Side-chain changes in a minibinder against a thioesterase domain-containing protein

The target was a thioesterase domain-containing protein from Pseudomonadota.

Target sequence: MTQPEQTPGADLHYRALERLYTAAPVNHLFESALAIEERGRSRITFQVTEQTYHAAGAAHGTIYFKMLDDAAFYAANTLVTDRFLLTTSFNLHFTKPVRMGEVVAEGRWVSGKRRVFVAEARLVDAEGEEIGRGTGTFMRSHIPLAGLPGYSPEG

Starting binder: SFIDRVRRFIRRFRGVPYTKEALEELRKRYMKVMNEIDKVISRLDQLEAEGPEANKKKIAALEKEFEELNEVNGEIQELILKLQAQ

Modelled complex:
């Protein structure tokens, strides 16, 4: 059966995580977008273009890693309202190439509530076909979420 | 208790208008609770390493405290975000 819901202000935390993601400098470069609708889950969208290609003309593996790691990371950070997490390991599989169009990463928290978290993600193309998946471990860091650009403005 | 003091603090700040001083007080308390959460996590790690079955009652009590600390810190975070939105 489902557990009672999490900490009060959960929706505010999810909106703050979305702003944190948008404000991160790397996401100005990639222009991917994060949405969080519930505890332990995330969704990230990105438009694959030729700028993402490796030498053989399909999206480079770094795109897969970024999408999958980000989705798993933010899914896990929905459980942690005070500290930024850090990815400590990530294992992924490339199951289908992609050349153009929207890709969506779907992140899911698997386990961990305090210090070490396990989370996973799958990456799907515009046709809904899975093109990659991954599992990572994430660790509670000493970096406060408060004060990071986008999460909450400095006081 | 520490949590009771935080709850009284939260009640003082409900509905207050934005001032730089109010935001600073909320942020300061948020950091104090965050440090207390770190301490509880460390105690849980230690008890589990020593023997989770032998320390079952202590672990359960601390897990409840961990959840309560996250609850009150979430309330402080909500107040901070609402003030900054004004």
């Amino acid at each position: 059966m489902t557990q009672p819901e999490q900490t009060p202000g959960a929706d505010l935390h999810y909106r703050a995580l979305e702003r944190l993601y948008t404000a991160a400098p790397v996401n100005h470069l990639f222009e991917s977008a994060l949405a969080i609708e519930e505890r332990g889950r995330s969704r990230i969208t990105f438009q694959v273009t030729e700028q993402t290609y490796h030498a053989a003309g399909a999206a480079h593996g770094t795109i897969y890693f970024k999408m999958l790691d980000d989705a798993a990371f933010y899914a896990a950070n929905t459980l942690v309202t005070d500290r930024f997490l850090l990815t400590t390991s990530f294992n992924l599989h490339f199951t289908k190439p992609v050349r153009m169009g929207e890709v969506v990463a779907e992140g899911r928290w698997v386990s961990g509530k305090r210090r070490v978290f396990v989370a996973e993600a799958r990456l799907v193309d515009a046709e809904g076909e899975e093109i990659g998946r991954g599992t990572g471990t994430f660790m509670r860091s000493h970096i406060p979420l408060a004060g990071l650009p986008g999460y909450s403005p400095e006081g | 208790s520490f949590i009771d003091r935080v709850r009284r603090f939260i009640r003082r700040f409900r509905g207050v208008p934005y001032t730089k001083e109010a935001l600073e007080e909320l942020r300061k308390r948020y950091m104090k609770v965050m440090n207390e959460i770190d301490k509880v996590i460390s105690r849980l790690d230690q008890l589990e390493a020593e023997g989770p079955e032998a320390n079952k009652k202590k672990i359960a009590a601390l897990e409840k405290e961990f959840e309560e600390l996250n609850e009150v810190n979430g309330e402080i975070q909500e107040l901070i975000l609402k003030l900054q939105a004004q």

All structures and outcomes described here were computed, and none was confirmed by experiment.

1. The first variant combined M34D, I37Y and Q77I. On binder helix 2, M34 lay against target D82, R83 and P144, and I37 grazed target D82 and R140; on helix 3, Q77 hydrogen-bonded to target Y151 and the T81 backbone. Where these changes were made, predicted affinity fell sharply, leaving the starting design as the incumbent. The variant could not be placed reliably, so no contacts identified the responsible change.

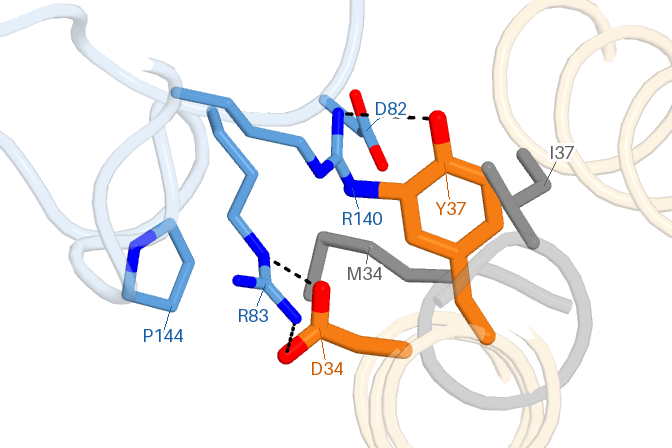
M34D and I37Y beside target D82, R83, R140 and P144, with old side chains gray, new ones orange and target residues blue. The close-ups each come from a single predicted structure, whose polar contacts are dashed; the text goes by what most predictions agree on, which may be fewer bonds.

2. M34S alone shortened the side chain that touched target D82, R83 and P144. Introducing it brought an improvement in predicted binding, and this variant became the incumbent. S34 hydrogen-bonded to target D82, binder N35 gained a hydrogen bond to target R83, and binder E78 reached target P8. A small, neutral hydroxyl probably suited this charged patch better than methionine did.

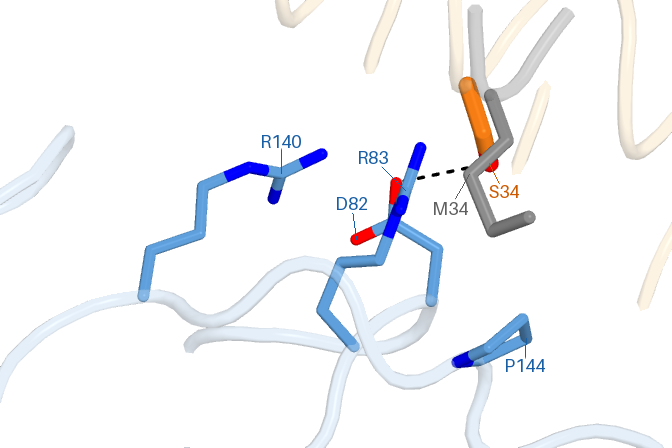
M34S beside target D82, R83, R140 and P144.

3. E48N replaced a helix 2 glutamate that formed a salt bridge with target R114. Modelled binding deteriorated relative to the incumbent, and E48 was kept. The shorter, uncharged asparagine scarcely reached the arginine, which likely explained the decline. Binder F66 and E78 also lost contact with target K113 and P8, respectively.

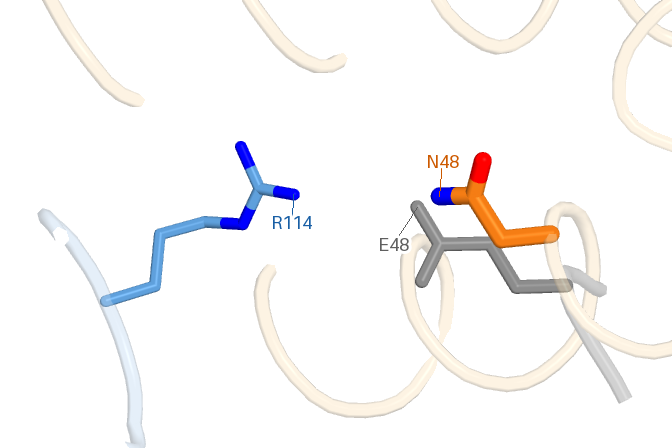
E48N beside target R114.

4. D45S, L81E and A85W were made together. Binder D45 formed a salt bridge with target R115, while on helix 3, L81 rested on target L12 and A85 brushed target P153. Owing to these changes, the predicted interaction was severely undermined, and none was retained. No dependable binding position emerged. Losing a charge pair or setting a carboxylate against leucine could each have been costly, but no change was isolated.

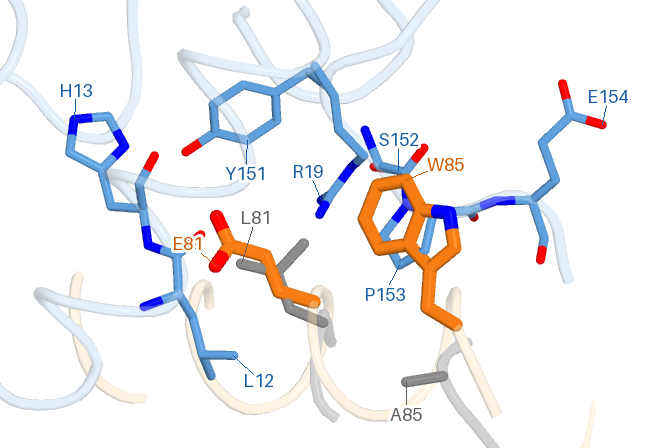
L81E and A85W, laid onto the earlier design's pose, near target L12, Y151, S152 and P153.

5. M31G, E75V and E78M altered binder residues touching target P144 (M31), P8 (E75), and P8, G9 and L12 (E78). The variant's computed interaction kept roughly the strength of the incumbent, which stayed in place. G31 and V75 made no lasting contact, while M78 still met target G9 and L12. The contacts with these prolines therefore seemed dispensable, although opposing effects could have cancelled.

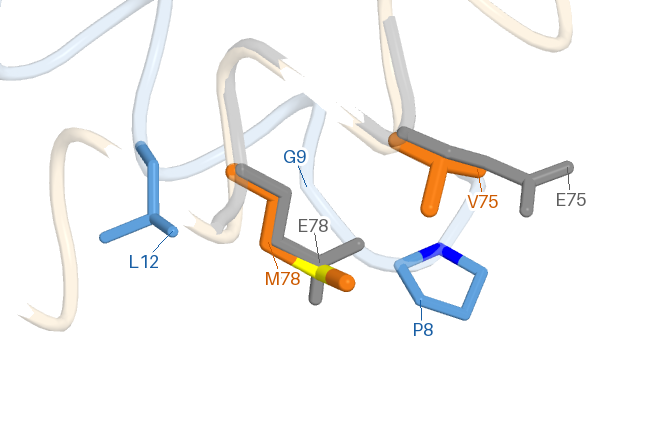
E78M and E75V near target P8, G9 and L12.

6. Q84E placed a charge near the end of binder helix 3, where glutamine hydrogen-bonded to target S152. With this change, predicted affinity was essentially preserved, and the incumbent stood. E84 kept the bond and also touched target P153, suggesting that either an amide or a carboxylate could partner the serine.

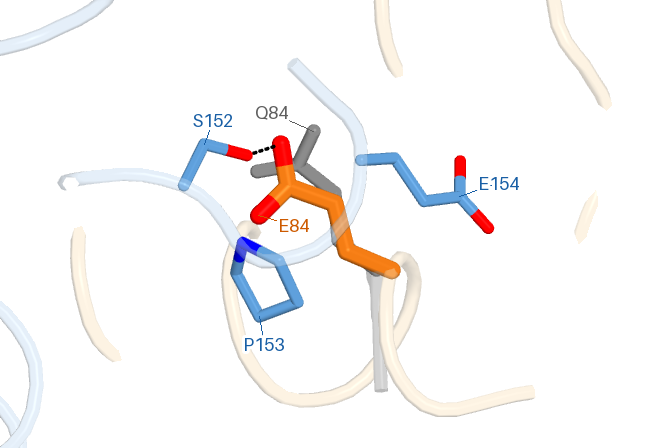
Q84E beside target S152, P153 and E154.

7. Q77N shortened by a methylene the binder amide that hydrogen-bonded to target Y151. The result was an improvement in modelled binding, and the change was carried forward. N77 bonded to the same tyrosine, while binder E78 lost contact with target P8. The contacts did not explain the gain, though a shorter side chain may have been easier to hold in position.

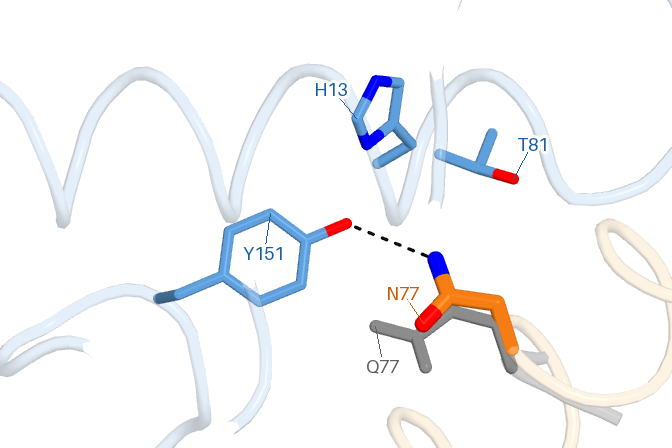
Q77N near target H13, T81 and Y151.

8. L81Y put an aromatic ring where the binder's leucine nestled against target L12 and A16. Predicted binding worsened against the incumbent, so leucine stayed. Y81 touched target L12 and P153 but not A16. Binder N77 and Q84 lost their hydrogen bonds to target Y151 and S152, and binder K82 parted from target L12. The bulkier ring probably displaced this stretch of helix 3.

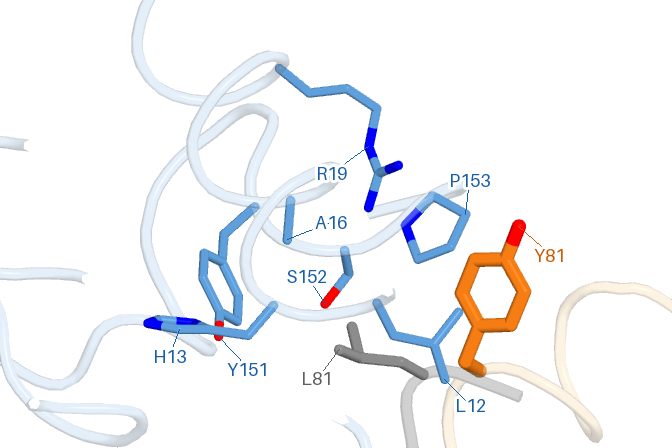
L81Y among target L12, A16, Y151, S152 and P153.

9. E78S trimmed a binder glutamate that now lay against target G9. The computed interaction was largely undisturbed by the change, which was not adopted. S78 hydrogen-bonded to that glycine's backbone, and binder N77 gained contact with target T81. As in variant 5, position 78 appeared not to need its charge.

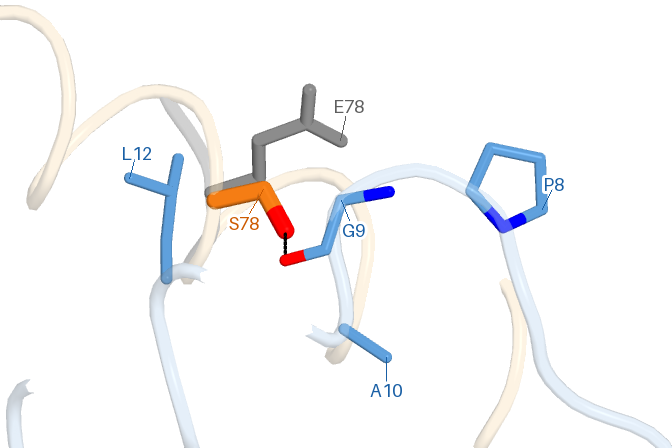
E78S near target P8, G9, A10 and L12.

10. T19S changed a binder loop residue with no persistent target contact. The variant's predicted interaction was about as strong as the incumbent's, and it was set aside. S19 likewise stayed clear of the target, presumably why losing a methyl group mattered little.

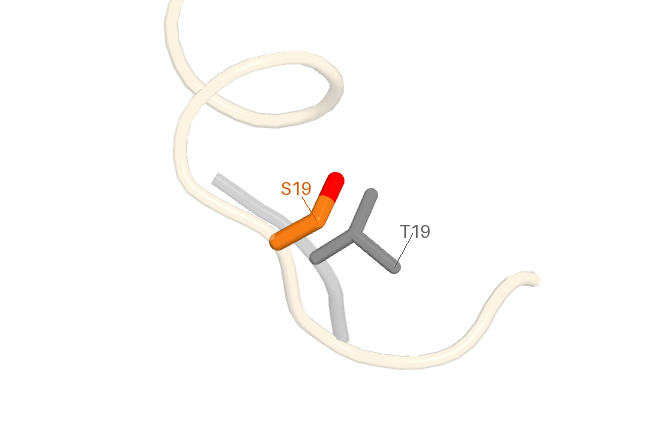
T19S, with no target residue close enough to be drawn.

11. I37F enlarged the helix 2 residue that only skimmed target D82 and R140. Where this change was made, expected affinity dropped steeply, and isoleucine was retained. F37 pressed against target D82, and binder Q84 lost contact with target P153. These modest differences hardly explained so large a loss, but a ring may have crowded the aspartate and shielded it from water. Variant 1 had also carried an aromatic residue here.

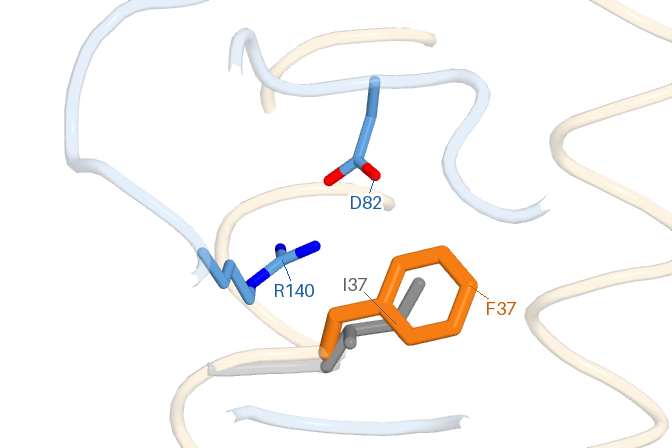
I37F beside target D82 and R140.

12. S34M, N35K and L44I all fell on helix 2. Binder S34 hydrogen-bonded to target D82 and R83, N35 bonded to target R83, and L44 leaned on target R114. Introducing the three produced a decline in predicted binding, and they were discarded. M34 resumed its original contacts, K35 made no stable contact, and I44 still met target R114. The lost hydrogen bonds were the likely cause, consistent with variant 2, although the changes' shares could not be separated.

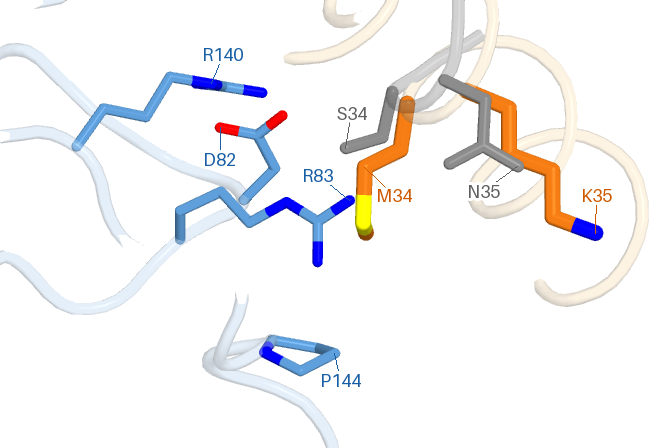
S34M and N35K near target D82, R83, R140 and P144.

13. D38H, D45R and E63K replaced binder acids that formed salt bridges with target R83 and R140 (D38), R115 (D45) and R114 (E63). Modelled binding deteriorated greatly, and the incumbent remained. The complex was too uncertain for contacts to be assigned. Removing these acids while facing arginines with positive charges probably turned attraction into repulsion.

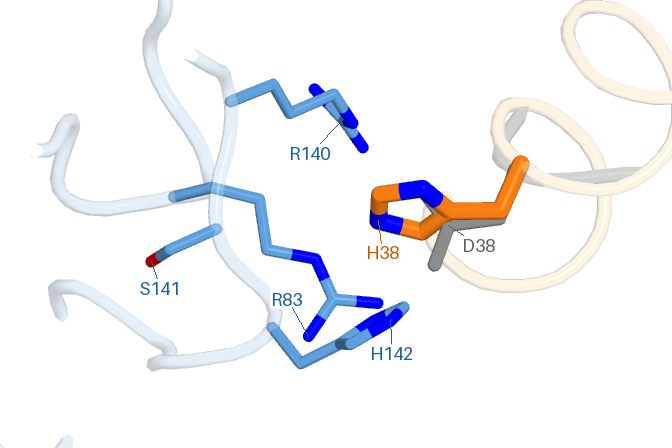
D38H, laid onto the earlier design's pose, near target R83, R140, S141 and H142.

14. T19S returned alongside D45E and F66H. Binder T19 lay off the interface, D45 paired with target R115, and F66 on helix 3 touched target K113 and R114. Through these changes the predicted interaction was reinforced, and all three entered the incumbent. S19 remained out of contact, E45 kept the salt bridge, and H66 touched only target R114. Target R140 gained a hydrogen bond with the backbone of binder S34 and lost contact with binder I41. Since T19S alone had been neutral, the gain plausibly came from glutamate's longer reach, histidine's greater polarity, or both.

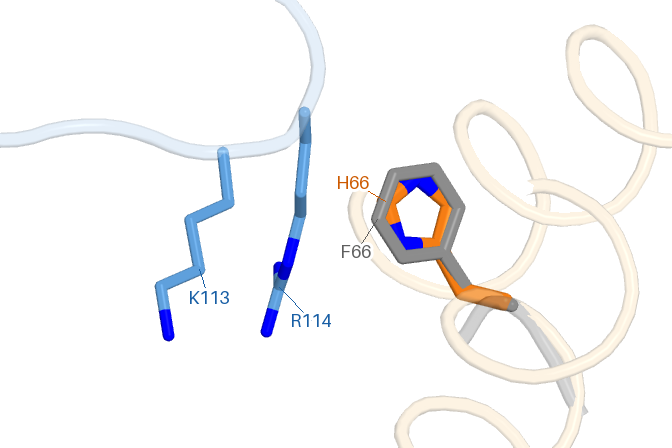
F66H beside target K113 and R114.

15. Y30F, I41E and H66L were combined. Binder Y30 hydrogen-bonded to the target T81 backbone and touched target D82 and A146; I41 lay along target R114 and R115, and H66 against target R114. The variant's computed interaction lost strength against the incumbent, and it was rejected. The binder sat differently: F30 met target V110 and S111, E41 touched target R114 and hydrogen-bonded to the backbone of target R115 and V116, and L66 contacted those last two residues. Losing the tyrosine hydroxyl or charging position 41 may have prompted the shift, but neither was tested alone.

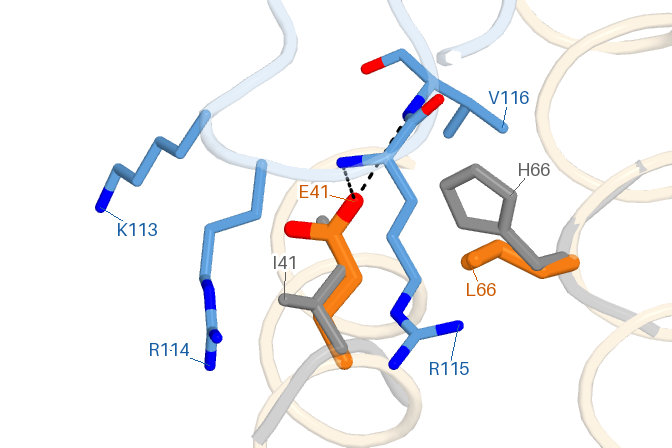
I41E and H66L, with the old binder laid onto the new pose, near target K113, R114, R115 and V116.

The best design overall was variant 14, which carried T19S, M34S, D45E, F66H and Q77N and was predicted to bind far better than the start.

Final binder: SFIDRVRRFIRRFRGVPYSKEALEELRKRYMKVSNEIDKVISRLEQLEAEGPEANKKKIAALEKEHEELNEVNGEINELILKLQAQ

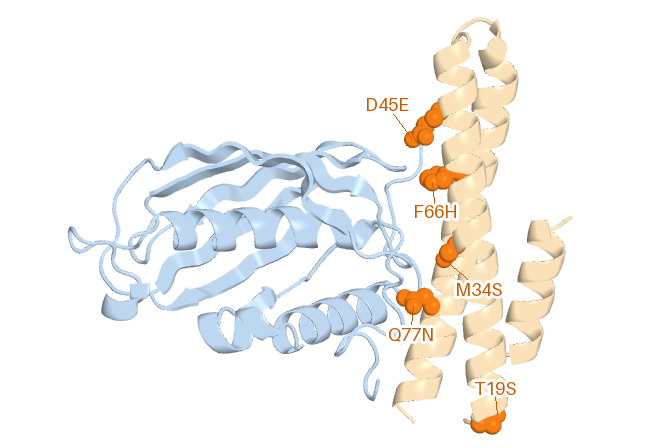
The whole final complex, with the target pale blue, the binder pale orange and side chains differing from the start as orange spheres.

The predictions favored a binder that met the target's arginines with acids: D38 against target R83 and R140, E45 against target R115, and E48 and E63 against target R114. Of these charges, only that of E48 was removed in isolation. Binder I41, L44 and H66 lay alongside target R114. Near target D82 and R83, the favored design offered small, neutral hydrogen-bonding residues, S34 and N35, while binder Y30 held the target T81 backbone. On helix 3, the predictions preferred a short amide at 77 for target Y151 and leucine at 81 for target L12 and A16. Binder positions 19, 78 and 84 tolerated the changes tried, as did 31 and 75 in combination. The predictions argued against aromatic rings at 37 and 81, a return to methionine at 34, and neutralizing or reversing the acids that faced the arginines.